# Substitutions in a minibinder against a PBP domain-containing protein

The target was a PBP domain-containing protein from Alteromonadaceae.

Target sequence: MKKPALRWLSKVLAHNRLTLVLLVLAGPIMAGHKVKASELNVMVNESVMVAELSRSELRQIFTGQRQYWSDGTKITVFVLQDRDELHKQFCRDILQMFPYQLSRLWDQITYSGQGLTPVRVTSYQALIDALENTTGAIGYVERTDIVKLRRVEVDLK

Starting binder sequence: MKLTKKEQQFDDFLRDVYDFAREKLKPGSPDRKAVDAFLGALSMVPGLTGKQVKQMADVFFGDDPELYKHVKEIAKKYPFLREYFQ

Backbone model:
Amino acid sequence: MKKPALRWLSKVLAHNRLTLVLLVLAGPIMAGHKVKASELNVMVNESVMVAELSRSELRQIFTGQRQYWSDGTKITVFVLQDRDELHKQFCRDILQMFPYQLSRLWDQITYSGQGLTPVRVTSYQALIDALENTTGAIGYVERTDIVKLRRVEVDLK
Amino acid sequence: MKLTKKEQQFDDFLRDVYDFAREKLKPGSPDRKAVDAFLGALSMVPGLTGKQVKQMADVFFGDDPELYKHVKEIAKKYPFLREYFQ
Repeated sequence: MKKPALRWLSKVLAHNRLTLVLLVLAGPIMAGHKVKASELNVMVNESVMVAELSRSELRQIFTGQRQYWSDGTKITVFVLQDRDELHKQFCRDILQMFPYQLSRLWDQITYSGQGLTPVRVTSYQALIDALENTTGAIGYVERTDIVKLRRVEVDLK
Repeated sequence: MKLTKKEQQFDDFLRDVYDFAREKLKPGSPDRKAVDAFLGALSMVPGLTGKQVKQMADVFFGDDPELYKHVKEIAKKYPFLREYFQ
């Protein structure tokens, strides 16, 4: 099993880097994947009547695939910056995505000129203000006691 | 649940590598494809250690020292990676 066969195997695996990654990760993998929606809440502007959204629906909304509520109101998505801890938590726990993956999808939409991307805000308070003052708005917060926002139940199955 | 410092650093590392690829590598180029594949592989497994990230970086960039240099510079910004990347 020496040099020639190992080099051949390496070249074959280079065409399928996913296979090679699995070989490298043969060691112990600790999967501590608990969904914690209790500290993180999806909230909508008081104008939005939706009561529940699935993970799939949230992905459609946050990636820009779904642009209107059922009553025809435009969905306006607000997000914090990629390096914000709450944004990271939302992406990982609710969407099961990394922040960079969303940014990549939004960059593709911007490049193509097709569709809308979320509005970035620079602070948690700016996020709350934007949600309260924008018809059709959706985002995420740590609190549930915001008077002009409605909490959406999240079905993470 | 609050992210650990390592988890936050991992997410920031992915973002920095993505930013490098987007800003410096032409879409569709072999270098861009290699970096995109690296990011995809890192994203498939939660809880990677810094050593495992280094092992994966060696797989994707070991034959391309110039490209690997940029990834190493990024990795050195993060404590959980720094000791493995030189």

Nothing here was measured: the structures were computed, and every outcome was inferred from them.

## The helices facing the target

The first mutant combined D11Q and R15Y in the binder's first helix. D11 had rested against target K88, F98 and P99 and formed a salt bridge with R92, while R15 had paired with target D82 and hydrogen-bonded to S103. Together the substitutions were expected to hurt badly, and no reliable complex was predicted. Losing both charge pairs was a plausible cause, though the blame could not be divided.

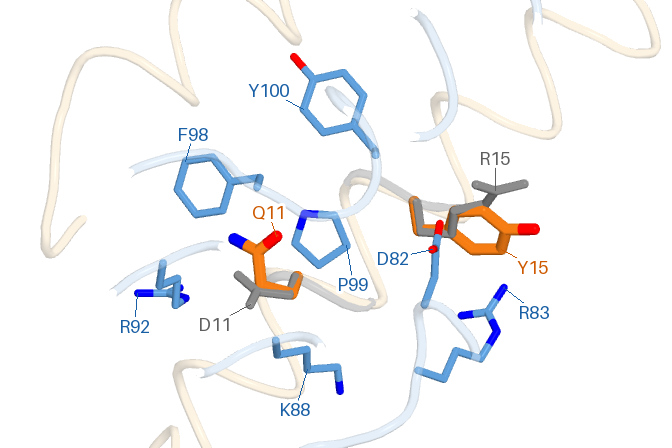
D11Q and R15Y overlaid on the parent's pose, with old side chains gray, new ones orange, and target D82, R83, K88, R92, F98, P99 and Y100 blue. Only one of the repeated predictions is pictured each time, with dashes for its possible hydrogen bonds; some don't hold up in repeat predictions, and the text doesn't count them.

In the second helix, L39V shortened a leucine that lay against target Y100 and shared a backbone hydrogen bond with it. This was also expected to hurt greatly, leaving the binder without a convincing placement. Valine branches close to the backbone and probably could not reach the ring as leucine had.

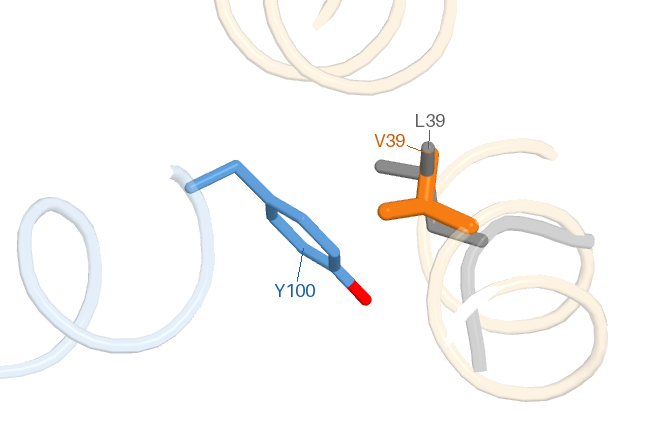
L39V overlaid on the parent's pose, beside target Y100.

D12K reversed a charge that had paired with target R83 and K88, and its companion F60H replaced a third-helix ring touching target V21. The pair was expected to hurt severely. No dependable pose emerged, perhaps because the lysine faced two positive side chains, although the histidine may have contributed.

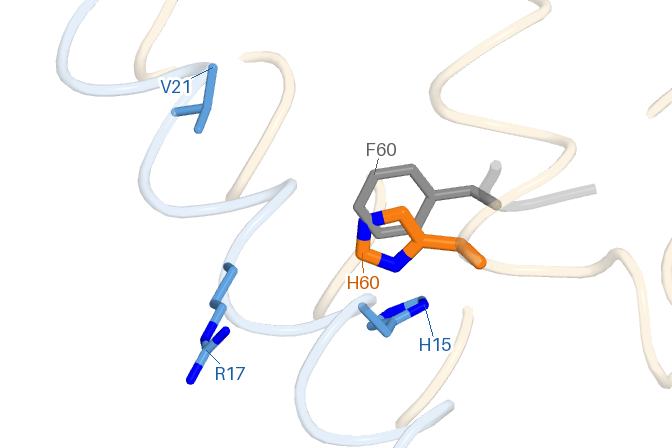
F60H with target H15, R17 and V21.

## Around target K88, R92 and F98

E7S trimmed a first-helix glutamate that leaned on target R92. It was expected to hurt, though less than the preceding mutants. The serine only grazed R92, suggesting that the glutamate's reach, and possibly its charge, mattered.

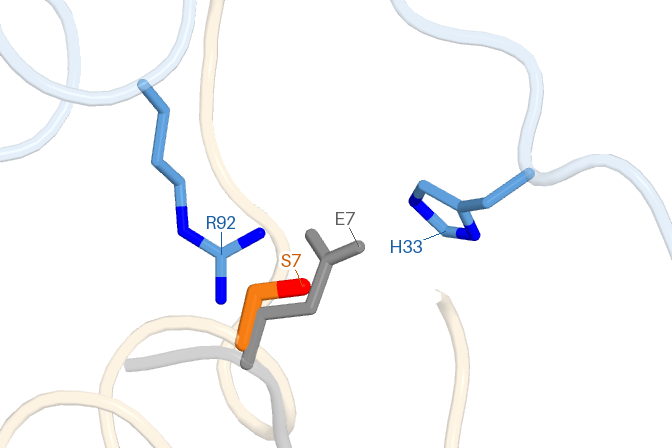
E7S with target H33 and R92.

S43V replaced a second-helix serine that sat against target F98 and hydrogen-bonded to Y100. The prediction was that it would hurt a great deal, with no well-defined complex. Valine has no hydroxyl to make that bond, and its extra bulk may have crowded the rings.

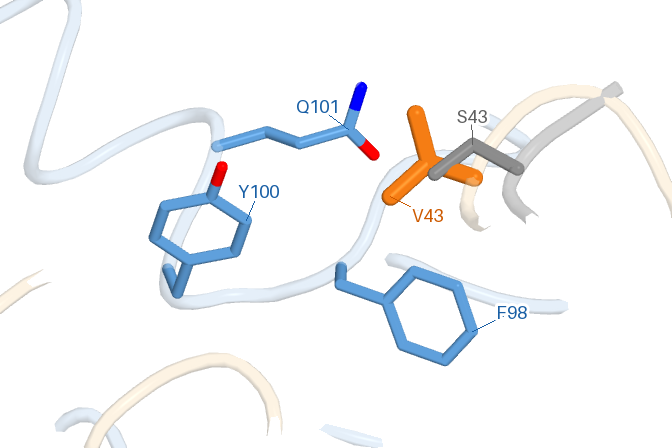
S43V with target F98, Y100 and Q101.

D11L changed only the aspartate that bridged to target R92 amid K88, F98 and P99. Even alone, it was expected to hurt badly, and the binder could not be placed reliably. Both mutants that neutralized this position had fared alike, which pointed to a need for the carboxylate.

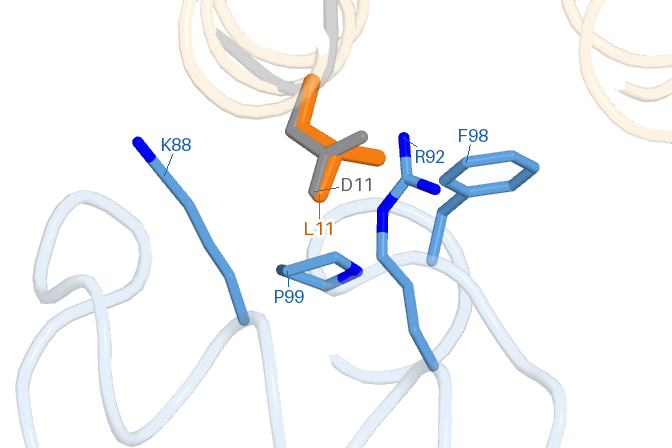
D11L overlaid on the parent's pose, among target K88, R92, F98 and P99.

Q8S shortened a glutamine that lay against target E85 and had a backbone hydrogen bond with K88. This substitution was expected to help, and the mutant replaced the starting design as the parent. Serine kept the backbone bond and added hydrogen bonds to target E85 and K88, while binder E7 gained a salt bridge and a backbone hydrogen bond with target R92. This closer polar network apparently outweighed the lost contacts of binder D11 with target F98 and binder Q52 with target L25.

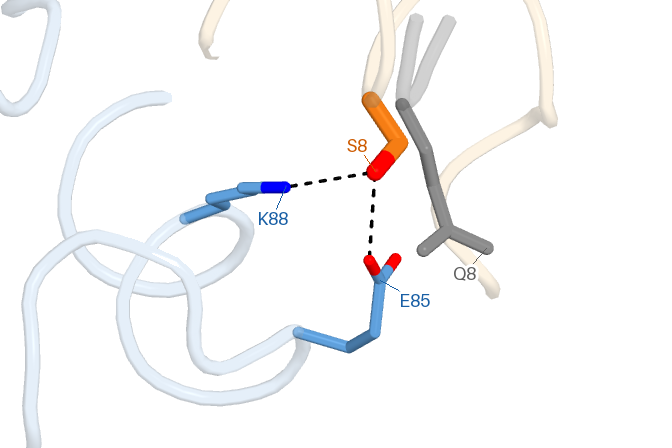
Q8S with target E85 and K88.

## Target Y100, D107 and the periphery

Y18F removed the hydroxyl from a tyrosine that rested on target Y100 and R104 and hydrogen-bonded to D107. It was expected to make little difference and was not kept. The phenylalanine retained both ring contacts without the bond to D107, so the hydroxyl seemed dispensable.

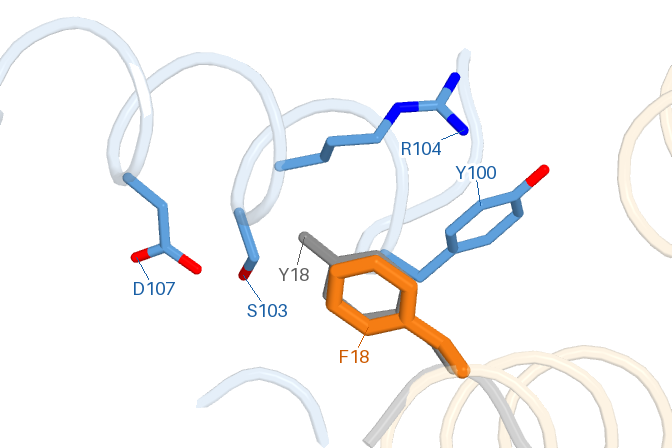
Y18F with target Y100, S103, R104 and D107.

L39F enlarged the leucine lying against target Y100. The larger residue was expected to hurt greatly. It still touched Y100, but the pose shifted, the backbone hydrogen bond disappeared, and binder S43 lost hold of target F98 and Y100. With valine also disfavored, the site appeared to require something close to leucine's size and shape.

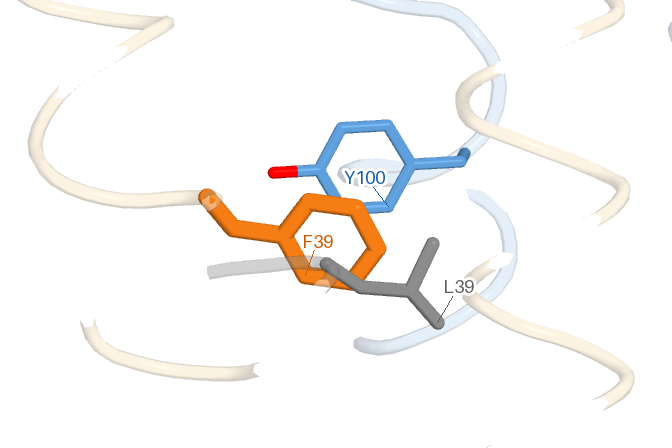
L39F beside target Y100.

R22K and R32A came together, the former at a salt bridge with target D107 and the latter at a second-helix position with no persistent target contact. They were expected to help, and both joined Q8S in the parent. Lysine preserved the bridge and alanine stayed clear of the target, while binder D36 recovered a salt bridge with target R104 seen in the starting design. Removing binder R32 may have freed D36, a helical turn away, but neither substitution was tested alone.

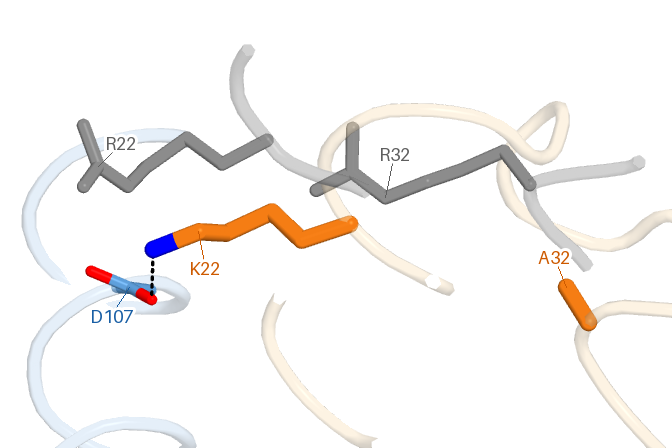
R22K and R32A, shown with target D107.

F61M altered a third-helix residue that made no lasting contact with the target. It was expected neither to help nor to hurt, so the parent stood. Methionine likewise found no partner, and a new contact between binder M1 and target V35 brought no evident benefit.

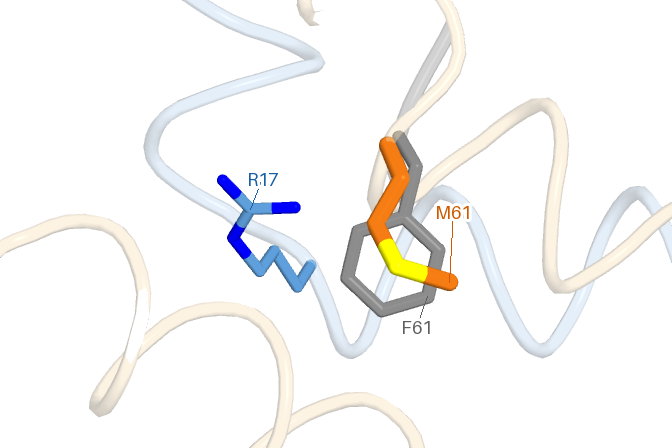
F61M with target R17.

Y18Q removed the ring resting on target Y100 and R104, while the accompanying D63N neutralized a loop residue that only brushed target S10. This mutant was expected to hurt severely. Glutamine still touched target Y100 and hydrogen-bonded to its backbone, but no longer engaged R104 or D107, and the asparagine made no steady contact. Since phenylalanine had been tolerated at position 18, loss of the ring was the likelier cause, though D63N could not be excluded.

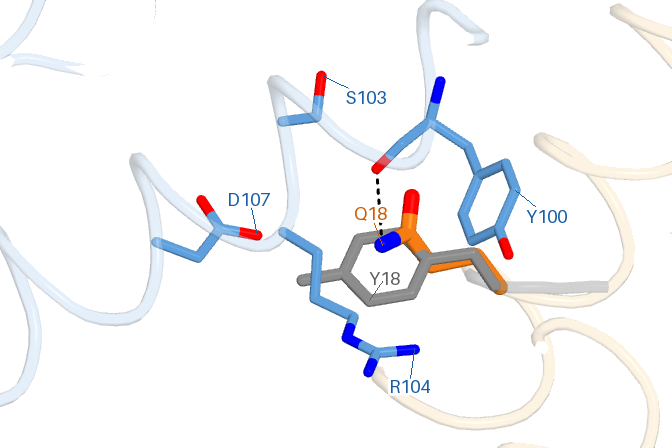
Y18Q with target Y100, S103, R104 and D107.

## The target's R83 loop and N-terminal segment

D12Y put an aromatic ring in place of the aspartate paired with target R83 and K88. It was expected to hurt badly, and no trustworthy pose remained. Taken with the mutant containing D12K, this suggested that the basic patch needed an acidic partner.

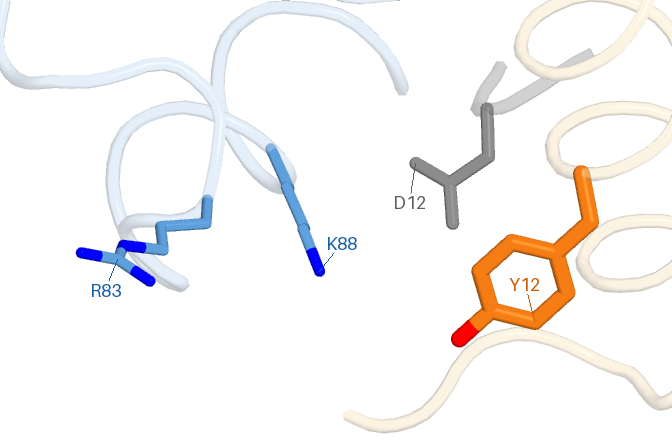
D12Y with target R83 and K88.

In the second helix, D31P replaced an aspartate that formed salt bridges with target R7 and K11. No real change was expected, and it was not carried forward. Proline lost both bridges, implying that they had contributed little.

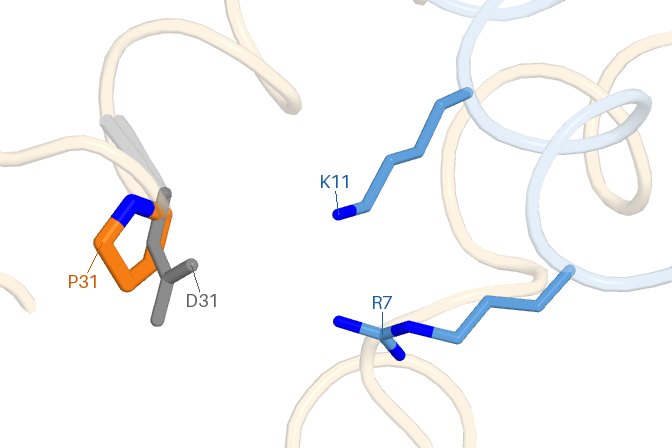
D31P with target R7 and K11.

R15L exchanged an arginine that paired with target D82 and hydrogen-bonded to S103, but also lay near the positive charge of target R120. The exchange was expected to help, and it was kept. The pose shifted, with leucine settling against target D82, R83, P99 and Y100. Binder D12 lost its bridge to target R83 but kept the one to K88, and binder M56 and F60 parted from target V21 and L18, respectively. Added nonpolar packing and relief of charge repulsion probably more than repaid these losses.

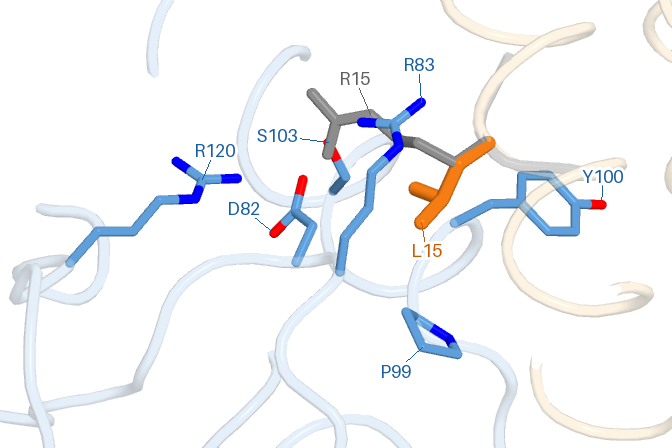
R15L with target D82, R83, P99, Y100, S103 and R120.

## The interface as a whole

The best design carried Q8S, R15L, R22K and R32A, which together were expected to help greatly relative to the start, and its interface was predicted with confidence.

Its sequence: MKLTKKESQFDDFLLDVYDFAKEKLKPGSPDAKAVDAFLGALSMVPGLTGKQVKQMADVFFGDDPELYKHVKEIAKKYPFLREYFQ

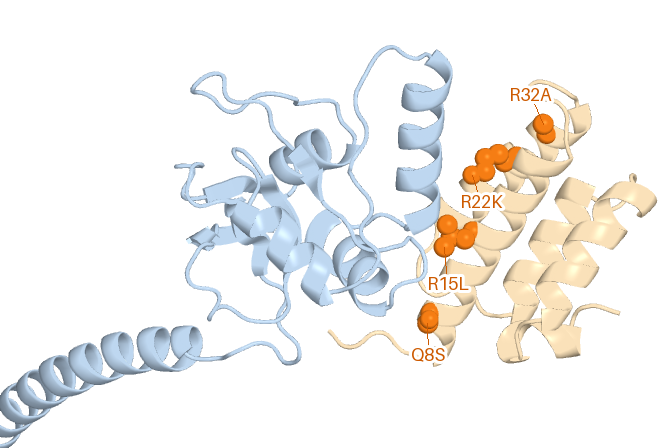
The whole final complex, with the target pale blue, the binder pale orange, and side chains that differ from the start as orange spheres.

The predictions favored a binder that covered target F98, P99 and Y100 with nonpolar side chains, supplied by binder F10, L14 and L15, an aromatic ring at 18 and leucine at 39. A small hydroxyl-bearing residue at 43 completed that center.

Around it, they favored complementary polar groups: acids at binder 7 and 11 for target R92, at 12 for target K88, at 16 and 19 for target R83, and at 36 for target R104. Serine at binder 8 suited target E85 and K88, and a basic residue at 22 matched target D107. Contacts with the target's N-terminal segment appeared expendable. The changes the predictions argued against were removing the acids at binder 7, 11 or 12, resizing L39, putting valine at 43 and, probably, giving up the ring at 18.